# A nanobody against a CRM domain-containing protein

The target was a CRM domain-containing protein from Candidatus Pacearchaeota, possibly a single domain of it: MSDKGLVVFQLGKNGLNEKFLEMLAFSFNTREMVKISVLKSCCRNKEELEKMKEKIKNYLQQKLKKEIVIRVVGFTIAIRKHRRSIKS

The starting nanobody, numbered sequentially rather than by an antibody scheme, was: QVQLQESGGGLVQAGGSLRLSCAASGRTSDIDFVAWFRQTPGKEREFVAAITWDGRNTLYADSVKGRLTISRGNAKNTVSLQMNVLKPDDTAVYYCAANTVVRLIANFYWGQGTQVTVSS

Structure prediction before any mutation:
Amino acid sequence: MSDKGLVVFQLGKNGLNEKFLEMLAFSFNTREMVKISVLKSCCRNKEELEKMKEKIKNYLQQKLKKEIVIRVVGFTIAIRKHRRSIKS
Amino acid sequence: QVQLQESGGGLVQAGGSLRLSCAASGRTSDIDFVAWFRQTPGKEREFVAAITWDGRNTLYADSVKGRLTISRGNAKNTVSLQMNVLKPDDTAVYYCAANTVVRLIANFYWGQGTQVTVSS
């Protein structure tokens, strides 16, 4: 069935762990676009957000075998699954 | 809110089978998907399998493909994990988790866990 629109995950004190990443990846079976709201309890500096963005992109592309468009806007990470597949 | 209760765990000999069940109650219409995780002492919870609430999509960890099957249960608001050809390495506490979406906000709810012990 097609996408149900946008969903927002909250990333807090437990941080970016494997559990969060697996669930994030699975959500793309029902969504094309996901946002992550990075809460104050997680991290709030620009350098850490950029590292998270890169980690998330690499994980999702490998897991989903699709190109991932990802962008940081303020303390929100916006992620969209592209239809185009990725080859190694 | 959603409450989850796991059942079906127990002691089984290697090579045997178990069927775990996860019963959801509360605002079950908010559920987007359900996942199973497992945890051994001293380690983080490991993803096992997931199924969308409509039953159309599944995902399995590579380590369990071909031996474990996730499905919607026969009882209303349940998810089942059929576990075949069990090995001692499958010994763990198994947790179900539900991802809910309300007004675009995703939340996760966890059950209390059920122990699976596989003896050699």

All structures and binding changes described here were computed, not measured.

## The target's strand and helix

The first variant had tyrosine in place of Ala106, in the binder's CDR3, and was a poorer predicted binder. Alanine had formed a backbone hydrogen bond with target Val8, on a strand, and rested against target Phe9. With tyrosine, no reliable pose emerged. Backbone pairing draws two chains close together, so there may have been too little room for a ring.

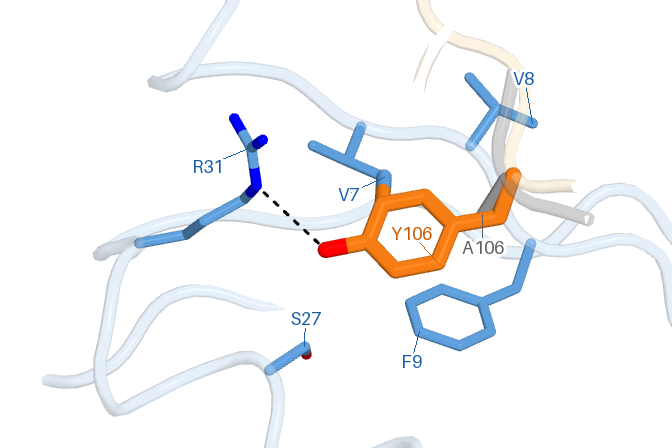
Tyrosine in place of binder Ala106 near target Val7, Val8 and Phe9, with the old side chain gray, the new one orange and target residues blue. Dashes in these pictures mark polar contacts in a single prediction; the text counts only contacts that most of the models share.

The starting design next received tyrosine in place of Ala50 in CDR2, arginine in place of Ala97 and glycine in place of Phe108, both in CDR3. The result was a large predicted gain. Ala50 had touched only Phe26 on the target's helix, whereas Tyr50 also reached target Asn29 and hydrogen-bonded to it. Arg97 lay against target Met23, which alanine had only grazed, while Gly108 gave up the phenylalanine's contact with that methionine. Nearby, binder Phe47 moved from target Glu22 to Phe26. Tyrosine's ring and hydroxyl plausibly suited an aromatic neighbour and a polar one, but no single mutation could be credited. This variant became the parent, the design on which further mutations were made.

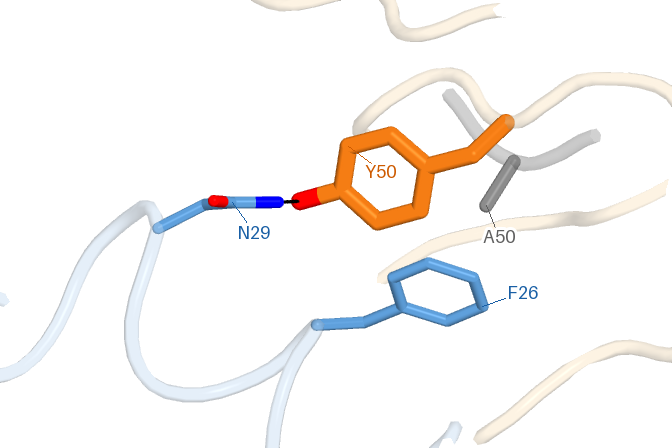
Tyrosine in place of binder Ala50, with target Phe26 and Asn29.

Asparagine in place of the binder's new Gly108 brought a large predicted loss. Glycine had made no lasting contact with the target, and the variant could not be placed with confidence, so contacts offered no explanation. Perhaps the loop, as it then stood, could not accommodate the added side chain.

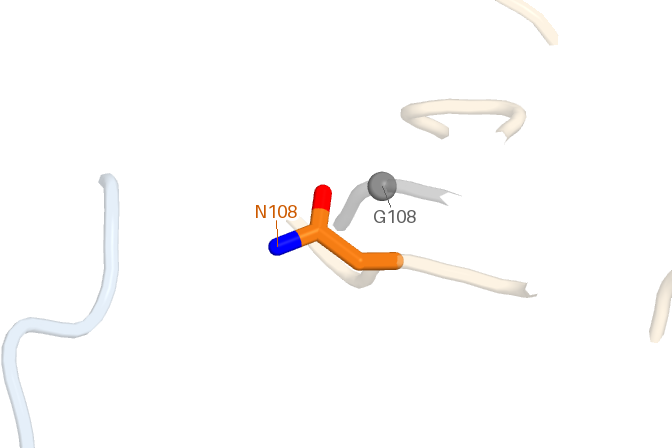
Asparagine in place of binder Gly108, with no target residue near enough to be drawn.

With lysine in place of Tyr50, the nanobody was a much poorer predicted binder. The tyrosine's contacts with target Phe26 and Asn29 gave way to an uncertain pose. A flexible, charged side chain was probably a poor substitute for a ring beside the target's phenylalanine.

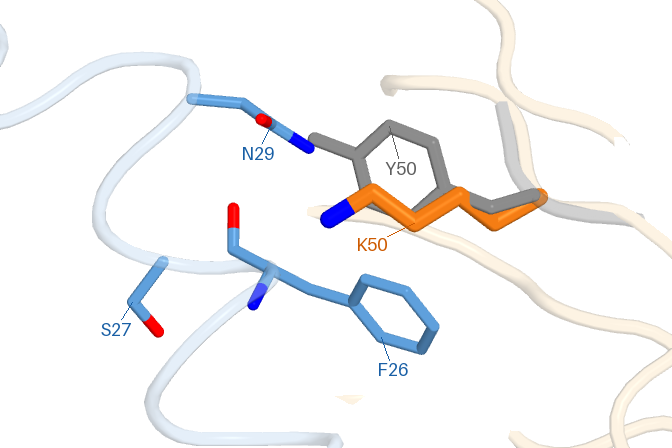
Lysine in place of binder Tyr50, overlaid on the parent's pose, with target Phe26, Ser27 and Asn29.

Tyrosine in place of Ala106 was then tried in the current parent, and the predicted loss was large. Once more, alanine's pairing with target Val8 and contact with Phe9 yielded to a complex with no dependable arrangement. The same direction of change in two backgrounds supported the idea that this position had little spare room.

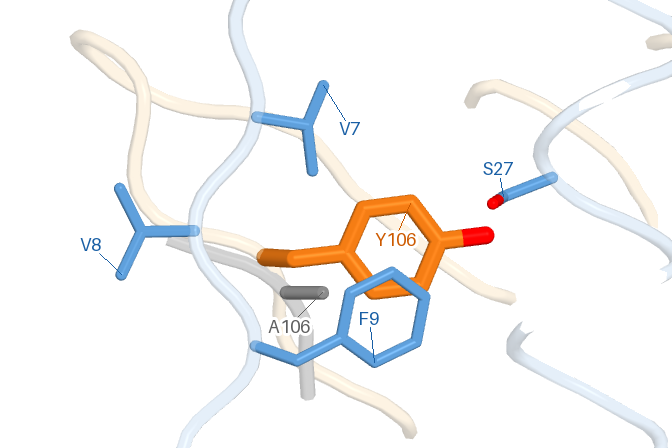
Tyrosine in place of binder Ala106, with target Val7, Val8, Phe9 and Ser27.

## Contacts across the three loops

One variant combined glutamate in place of Asp54 and methionine in place of Leu59, in CDR2, with asparagine in place of Ile105, in CDR3. It was a far poorer predicted binder. In the parent, Asp54 had only brushed target Lys4, but Leu59 had lain against target Phe26, and Ile105 against target Val8 and Gln10. The variant had no convincing pose. Putting a polar amide where isoleucine had covered the strand was one possible cause, though the other two mutations could not be excluded.

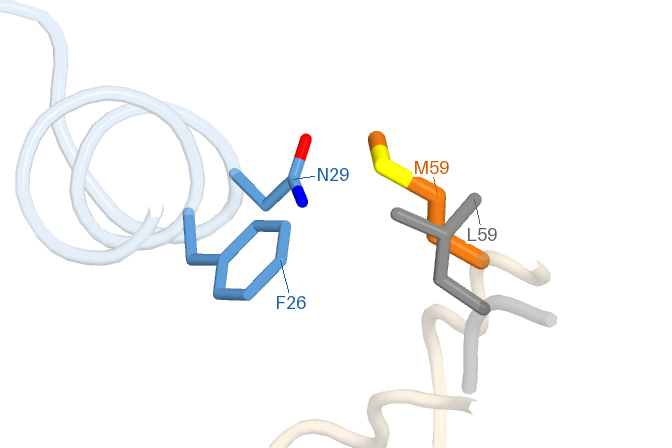
Methionine in place of binder Leu59, with target Phe26 and Asn29.

Within CDR3, glutamate in place of Asn99, tyrosine in place of Val101 and methionine in place of Ala106 together produced a large predicted loss. The original residues had touched target Met23, Val7 and Phe9 respectively, and no clear binding mode survived their replacement. All three new side chains were larger, and one brought a charge toward a methionine, so crowding or poor chemical matching could have been responsible.

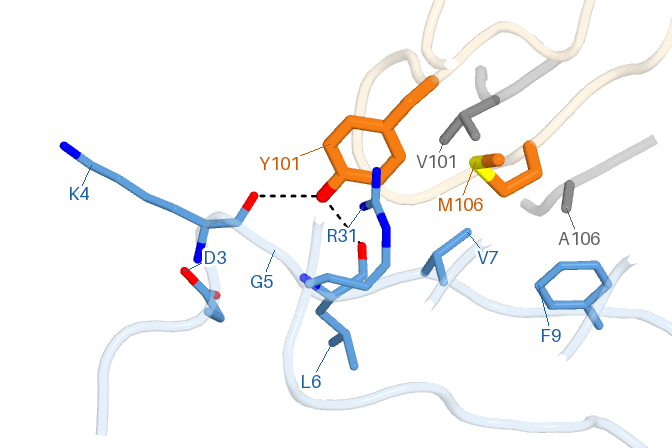
Methionine in place of binder Ala106 and tyrosine in place of Val101, with target residues including Leu6, Val7 and Phe9.

Serine in place of Asp30 and glutamate in place of Asp32, in CDR1, accompanied by glycine in place of Leu104 in CDR3, made a much poorer predicted binder. Binder Asp30 had no persistent contact, but Asp32 had formed salt bridges with target Lys4 and Arg31. Leu104 had touched target Leu6 and paired its backbone with Val8. The new pose was unresolved. Glutamate kept the charge but lengthened its reach, and glycine removed a hydrophobic side chain while loosening the backbone; either might have mattered.

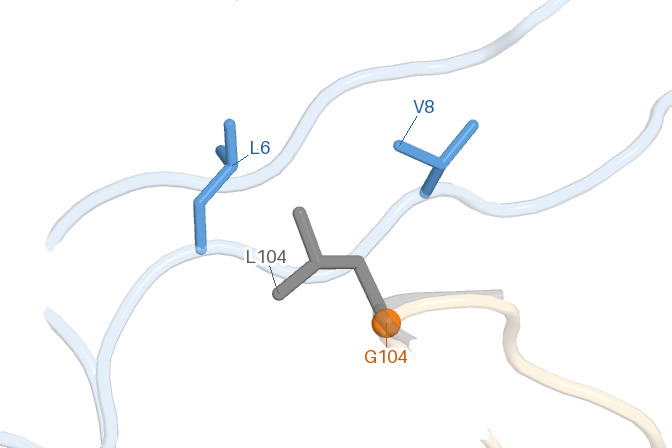
Glycine in place of binder Leu104, with target Leu6 and Val8.

## Around target Met23 and Phe26

Valine in place of Ala35, in CDR1, gave a predicted gain. Alanine had made no consistent contact, whereas valine reached target Phe26. Its two extra methyl groups probably filled a small gap beside the ring. Binder Tyr50 lost its hydrogen bond to target Asn29, which suggested that this bond was dispensable. The variant became the new parent.

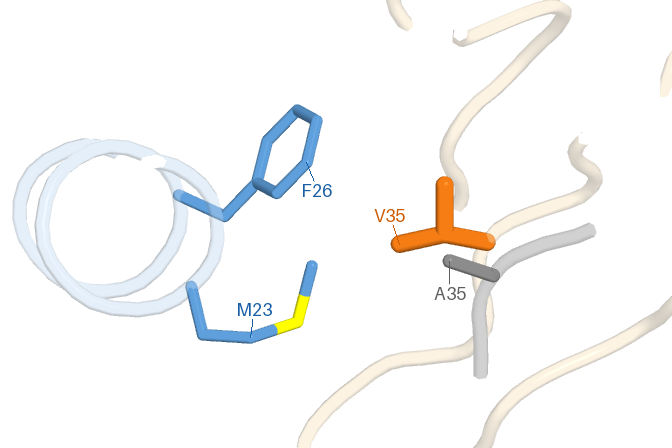
Valine in place of binder Ala35, with target Met23 and Phe26.

The next variant carried arginine in place of Tyr50, lysine in place of Arg97 and isoleucine in place of Leu104, and its predicted loss was large. The replaced residues had contacted target Phe26 and Asn29, Met23, and Leu6 and Val8, respectively; no trustworthy pose remained. The result echoed that of lysine at binder position 50, again hinting that a positive charge suited the site poorly, although the arginine was not tested alone.

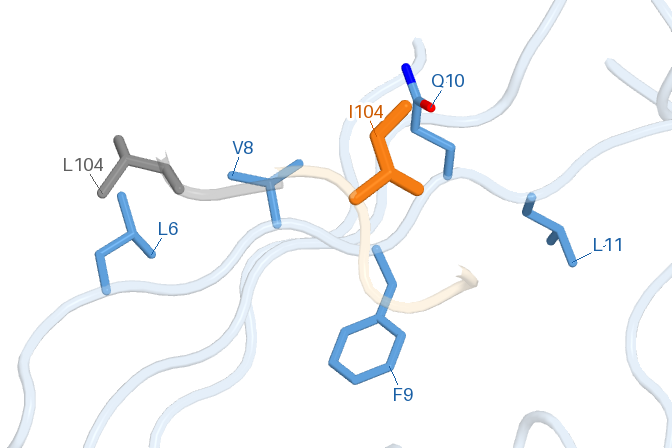
Isoleucine in place of binder Leu104, overlaid on the parent's pose, with target residues including Leu6 and Val8.

Alanine in place of Arg97, a return to the starting residue, made a far poorer predicted binder. Arginine had lain against target Met23, but alanine held no stable contact and the pose shifted. Binder Asp32 lost its salt bridge to target Lys4, Phe37 left target Met23, and Ile105 left target Val8. In this parent, which had only glycine at position 108, arginine's long side chain may have supplied packing that held the nanobody in register.

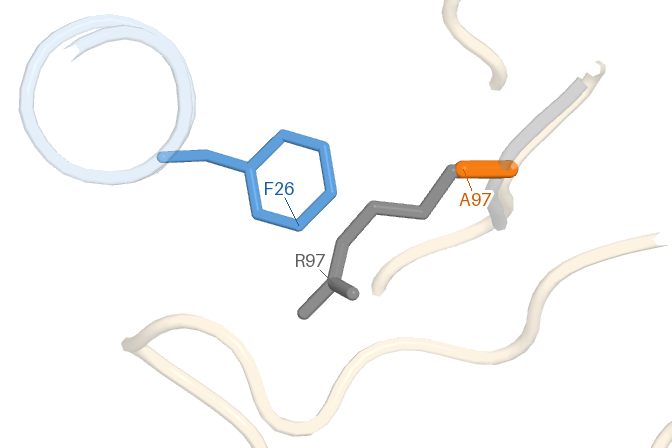
Alanine in place of binder Arg97, with the parent overlaid on the new pose and target Phe26 drawn.

A large predicted loss also followed from glutamine in place of Asp32 with histidine in place of both Leu59 and Arg97. Glutamine lacked the charge for Asp32's salt bridges to target Lys4 and Arg31, and the histidines replaced side chains that had covered target Phe26 and Met23. With three contact sites altered and the pose uncertain, the cause could not be narrowed down.

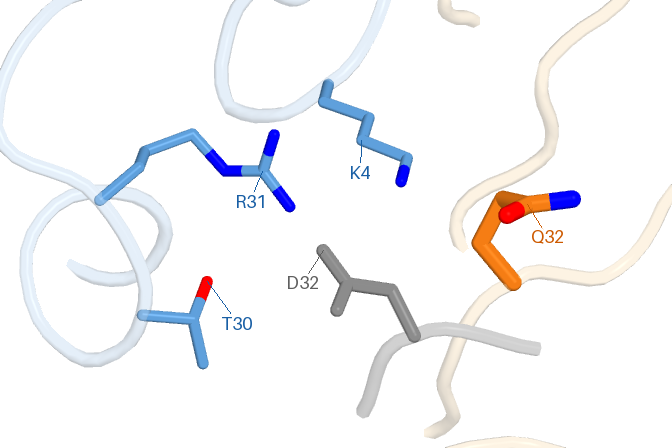
Glutamine in place of binder Asp32, with target Lys4, Thr30 and Arg31.

Tyrosine in place of Phe33 in CDR1, tryptophan in place of Tyr50 and serine in place of Asn57 in CDR2 yielded a much poorer predicted binder. Tyr33 kept the contact with target Phe26 but exchanged packing against Met23 for a hydrogen bond to its backbone. Trp50 retained target Phe26 and Asn29 and added Thr30, while position 57 stayed marginal. In the framework, Phe37 reached target Phe26 and Arg45 formed a salt bridge with target Glu22. These added contacts did not account for the loss, though the larger rings may have fitted the helix less comfortably.

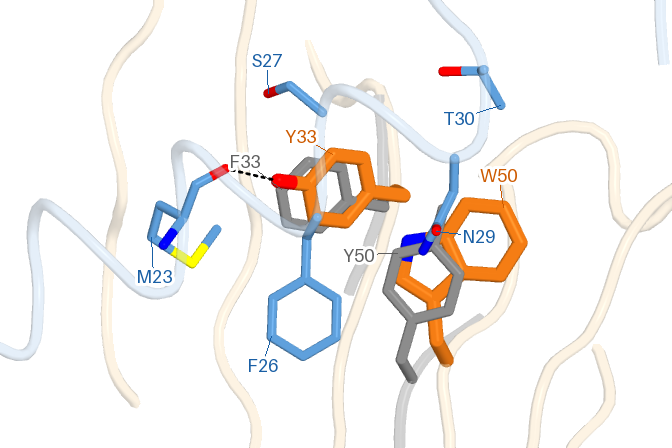
Tryptophan in place of binder Tyr50 and tyrosine in place of Phe33, with target Met23, Phe26, Ser27, Asn29 and Thr30.

## CDR3 and its neighbours

Alanine in place of Arg97, valine in place of Thr100 and asparagine in place of Gly108, all in CDR3, made a better predicted binder. Ala97 and Asn108 both lay against target Met23, while position 100 had no regular contact before or after. Binder Phe33 regained target Ser27, Phe37 reached target Phe26, and Arg45 formed a salt bridge with target Glu22, although Leu104 let go of target Leu6. This variant became the parent.

The mutations at 97 and 108 had each caused a large predicted loss when made alone. A reasonable inference was that the two positions shared the space beside target Met23: arginine with asparagine overfilled it, alanine with glycine left it too empty, and alanine with asparagine fitted. A contribution from Val100 could not be ruled out.

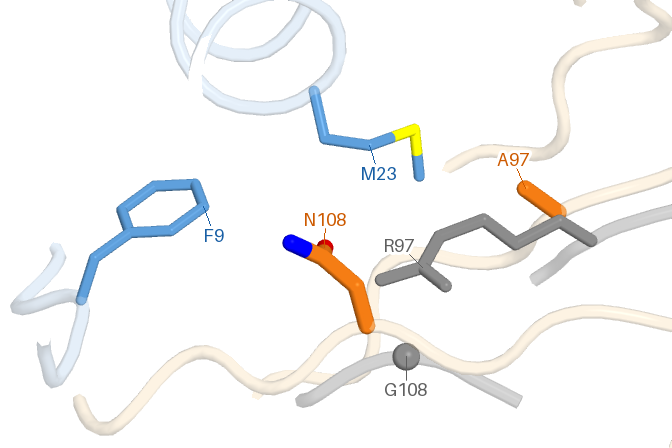
Alanine in place of binder Arg97 and asparagine in place of Gly108, with target Phe9 and Met23.

Serine in place of Thr52 in CDR2, glycine in place of Leu104 and phenylalanine in place of Asn108 led to a large predicted loss. Ser52 gave up a faint contact with target Thr30, and Gly104 kept the backbone hydrogen bond to target Val8. Phe108 touched target Phe9 and Phe20 as well as Met23. The contacts alone did not explain the loss; a more flexible loop or the bulk of the ring might have contributed.

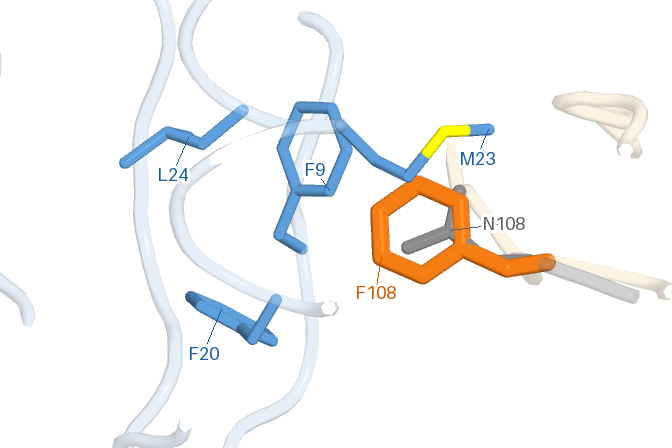
Phenylalanine in place of binder Asn108, with target Phe9, Phe20, Met23 and Leu24.

Leucine in place of Val35 gave a poorer predicted binder. The longer side chain reached target Met23 in addition to Phe26, but binder Phe37 lost its contacts with both. Leucine apparently displaced a useful neighbour, whereas valine was large enough to reach the target and small enough to leave Phe37 in position.

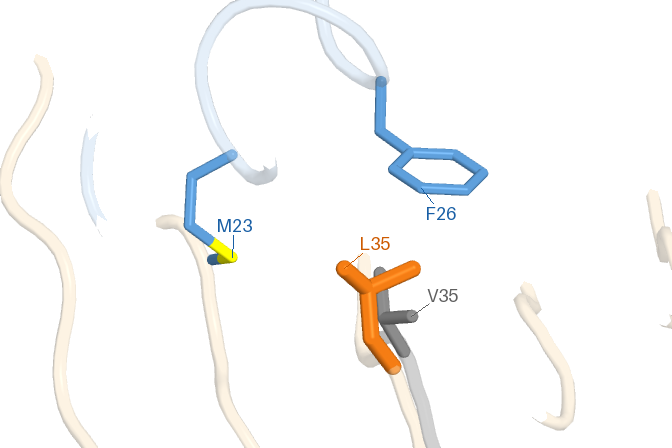
Leucine in place of binder Val35, with target Met23 and Phe26.

With glycine in place of Asn57, glutamate in place of Ala97 and isoleucine in place of Val101, the predicted loss was large. Asn57 had only skimmed target Thr30, but Ala97 had rested on target Met23 and Val101 on target Val7. No well-defined pose was found. A carboxylate in the nonpolar space beside the methionine was a plausible culprit, though it was not isolated.

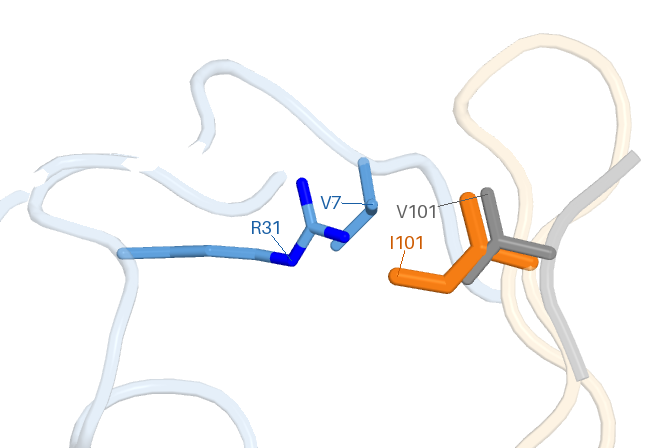
Isoleucine in place of binder Val101, overlaid on the parent's pose, with target Val7 and Arg31.

Alanine in place of Val35, threonine in place of Asn107 and phenylalanine in place of Asn108 made a far poorer predicted binder. Ala35 no longer reached target Phe26, and Thr107 lost a slight contact with target Gln10. Phe108 kept target Met23 and added Phe9. Undoing the valine mutation probably cost something, and the ring at 108 again failed to offset the changes that came with it.

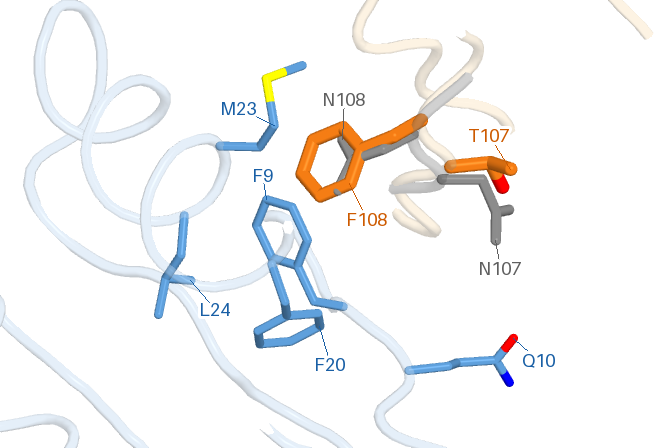
Phenylalanine in place of binder Asn108 and threonine in place of Asn107, with target residues including Phe9, Gln10 and Met23.

Glycine in place of Asp32, serine in place of Asn57 and phenylalanine in place of Leu104 resulted in a predicted loss. Gly32 gave up the salt bridges to target Lys4 and Arg31, and Ser57 lost a glancing contact with target Thr30. Phe104 preserved the backbone bond to target Val8 and spread over target Asp3, Lys4 and Leu6. That extra packing seemingly did not make up for the missing charge pairs.

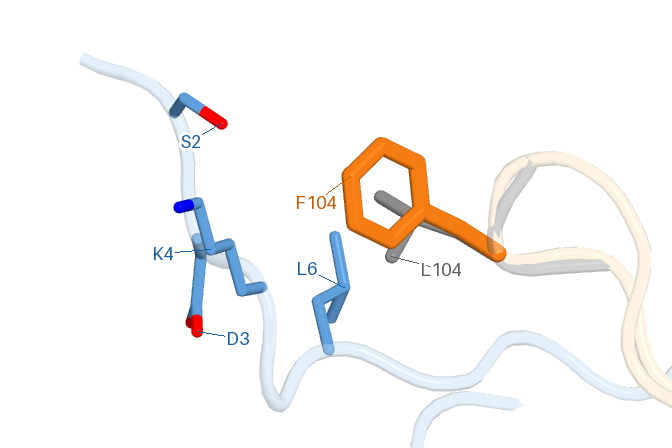
Phenylalanine in place of binder Leu104, with target Ser2, Asp3, Lys4 and Leu6.

## The interface as a whole

The best design was the parent carrying Val35, Tyr50, Val100 and Asn108, with position 97 back at its original alanine. It had a confidently modelled interface and was a far better predicted binder than the starting nanobody.

Its sequence was: QVQLQESGGGLVQAGGSLRLSCAASGRTSDIDFVVWFRQTPGKEREFVAYITWDGRNTLYADSVKGRLTISRGNAKNTVSLQMNVLKPDDTAVYYCAANVVVRLIANNYWGQGTQVTVSS

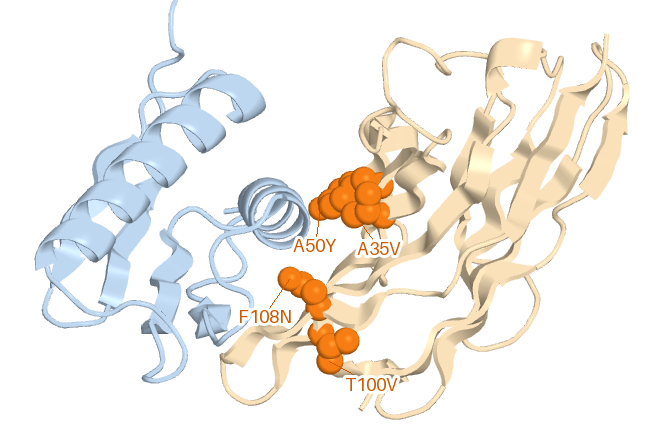
The final complex, with the target pale blue, the binder pale orange and side chains that differ from the start as orange spheres.

On the target's helix, the predictions favored close, largely nonpolar packing around Met23 and Phe26. Binder Phe33, Phe37, Phe47 and Tyr50 supplied aromatic rings, and valine was the preferred size at position 35. Positions 97 and 108 were best treated as a pair, with alanine and asparagine sharing target Met23 in the best design.

Along the target's strand, the predictions favored backbone pairing of binder residues 104 and 106 with Val8, a small side chain at 106, and hydrophobic Val101 and Ile105 alongside. At the edges, the best design had salt bridges from Asp32 to target Lys4 and Arg31, and from Arg45 to target Glu22. Support for keeping residues 32, 101 and 105 came only from combined mutations.

The predictions argued against bulk at binder position 106, a positive charge at 50, leucine at 35, and changing 97 or 108 without regard to the other. They favored side chains that fitted with their neighbours over those that merely touched more of the target.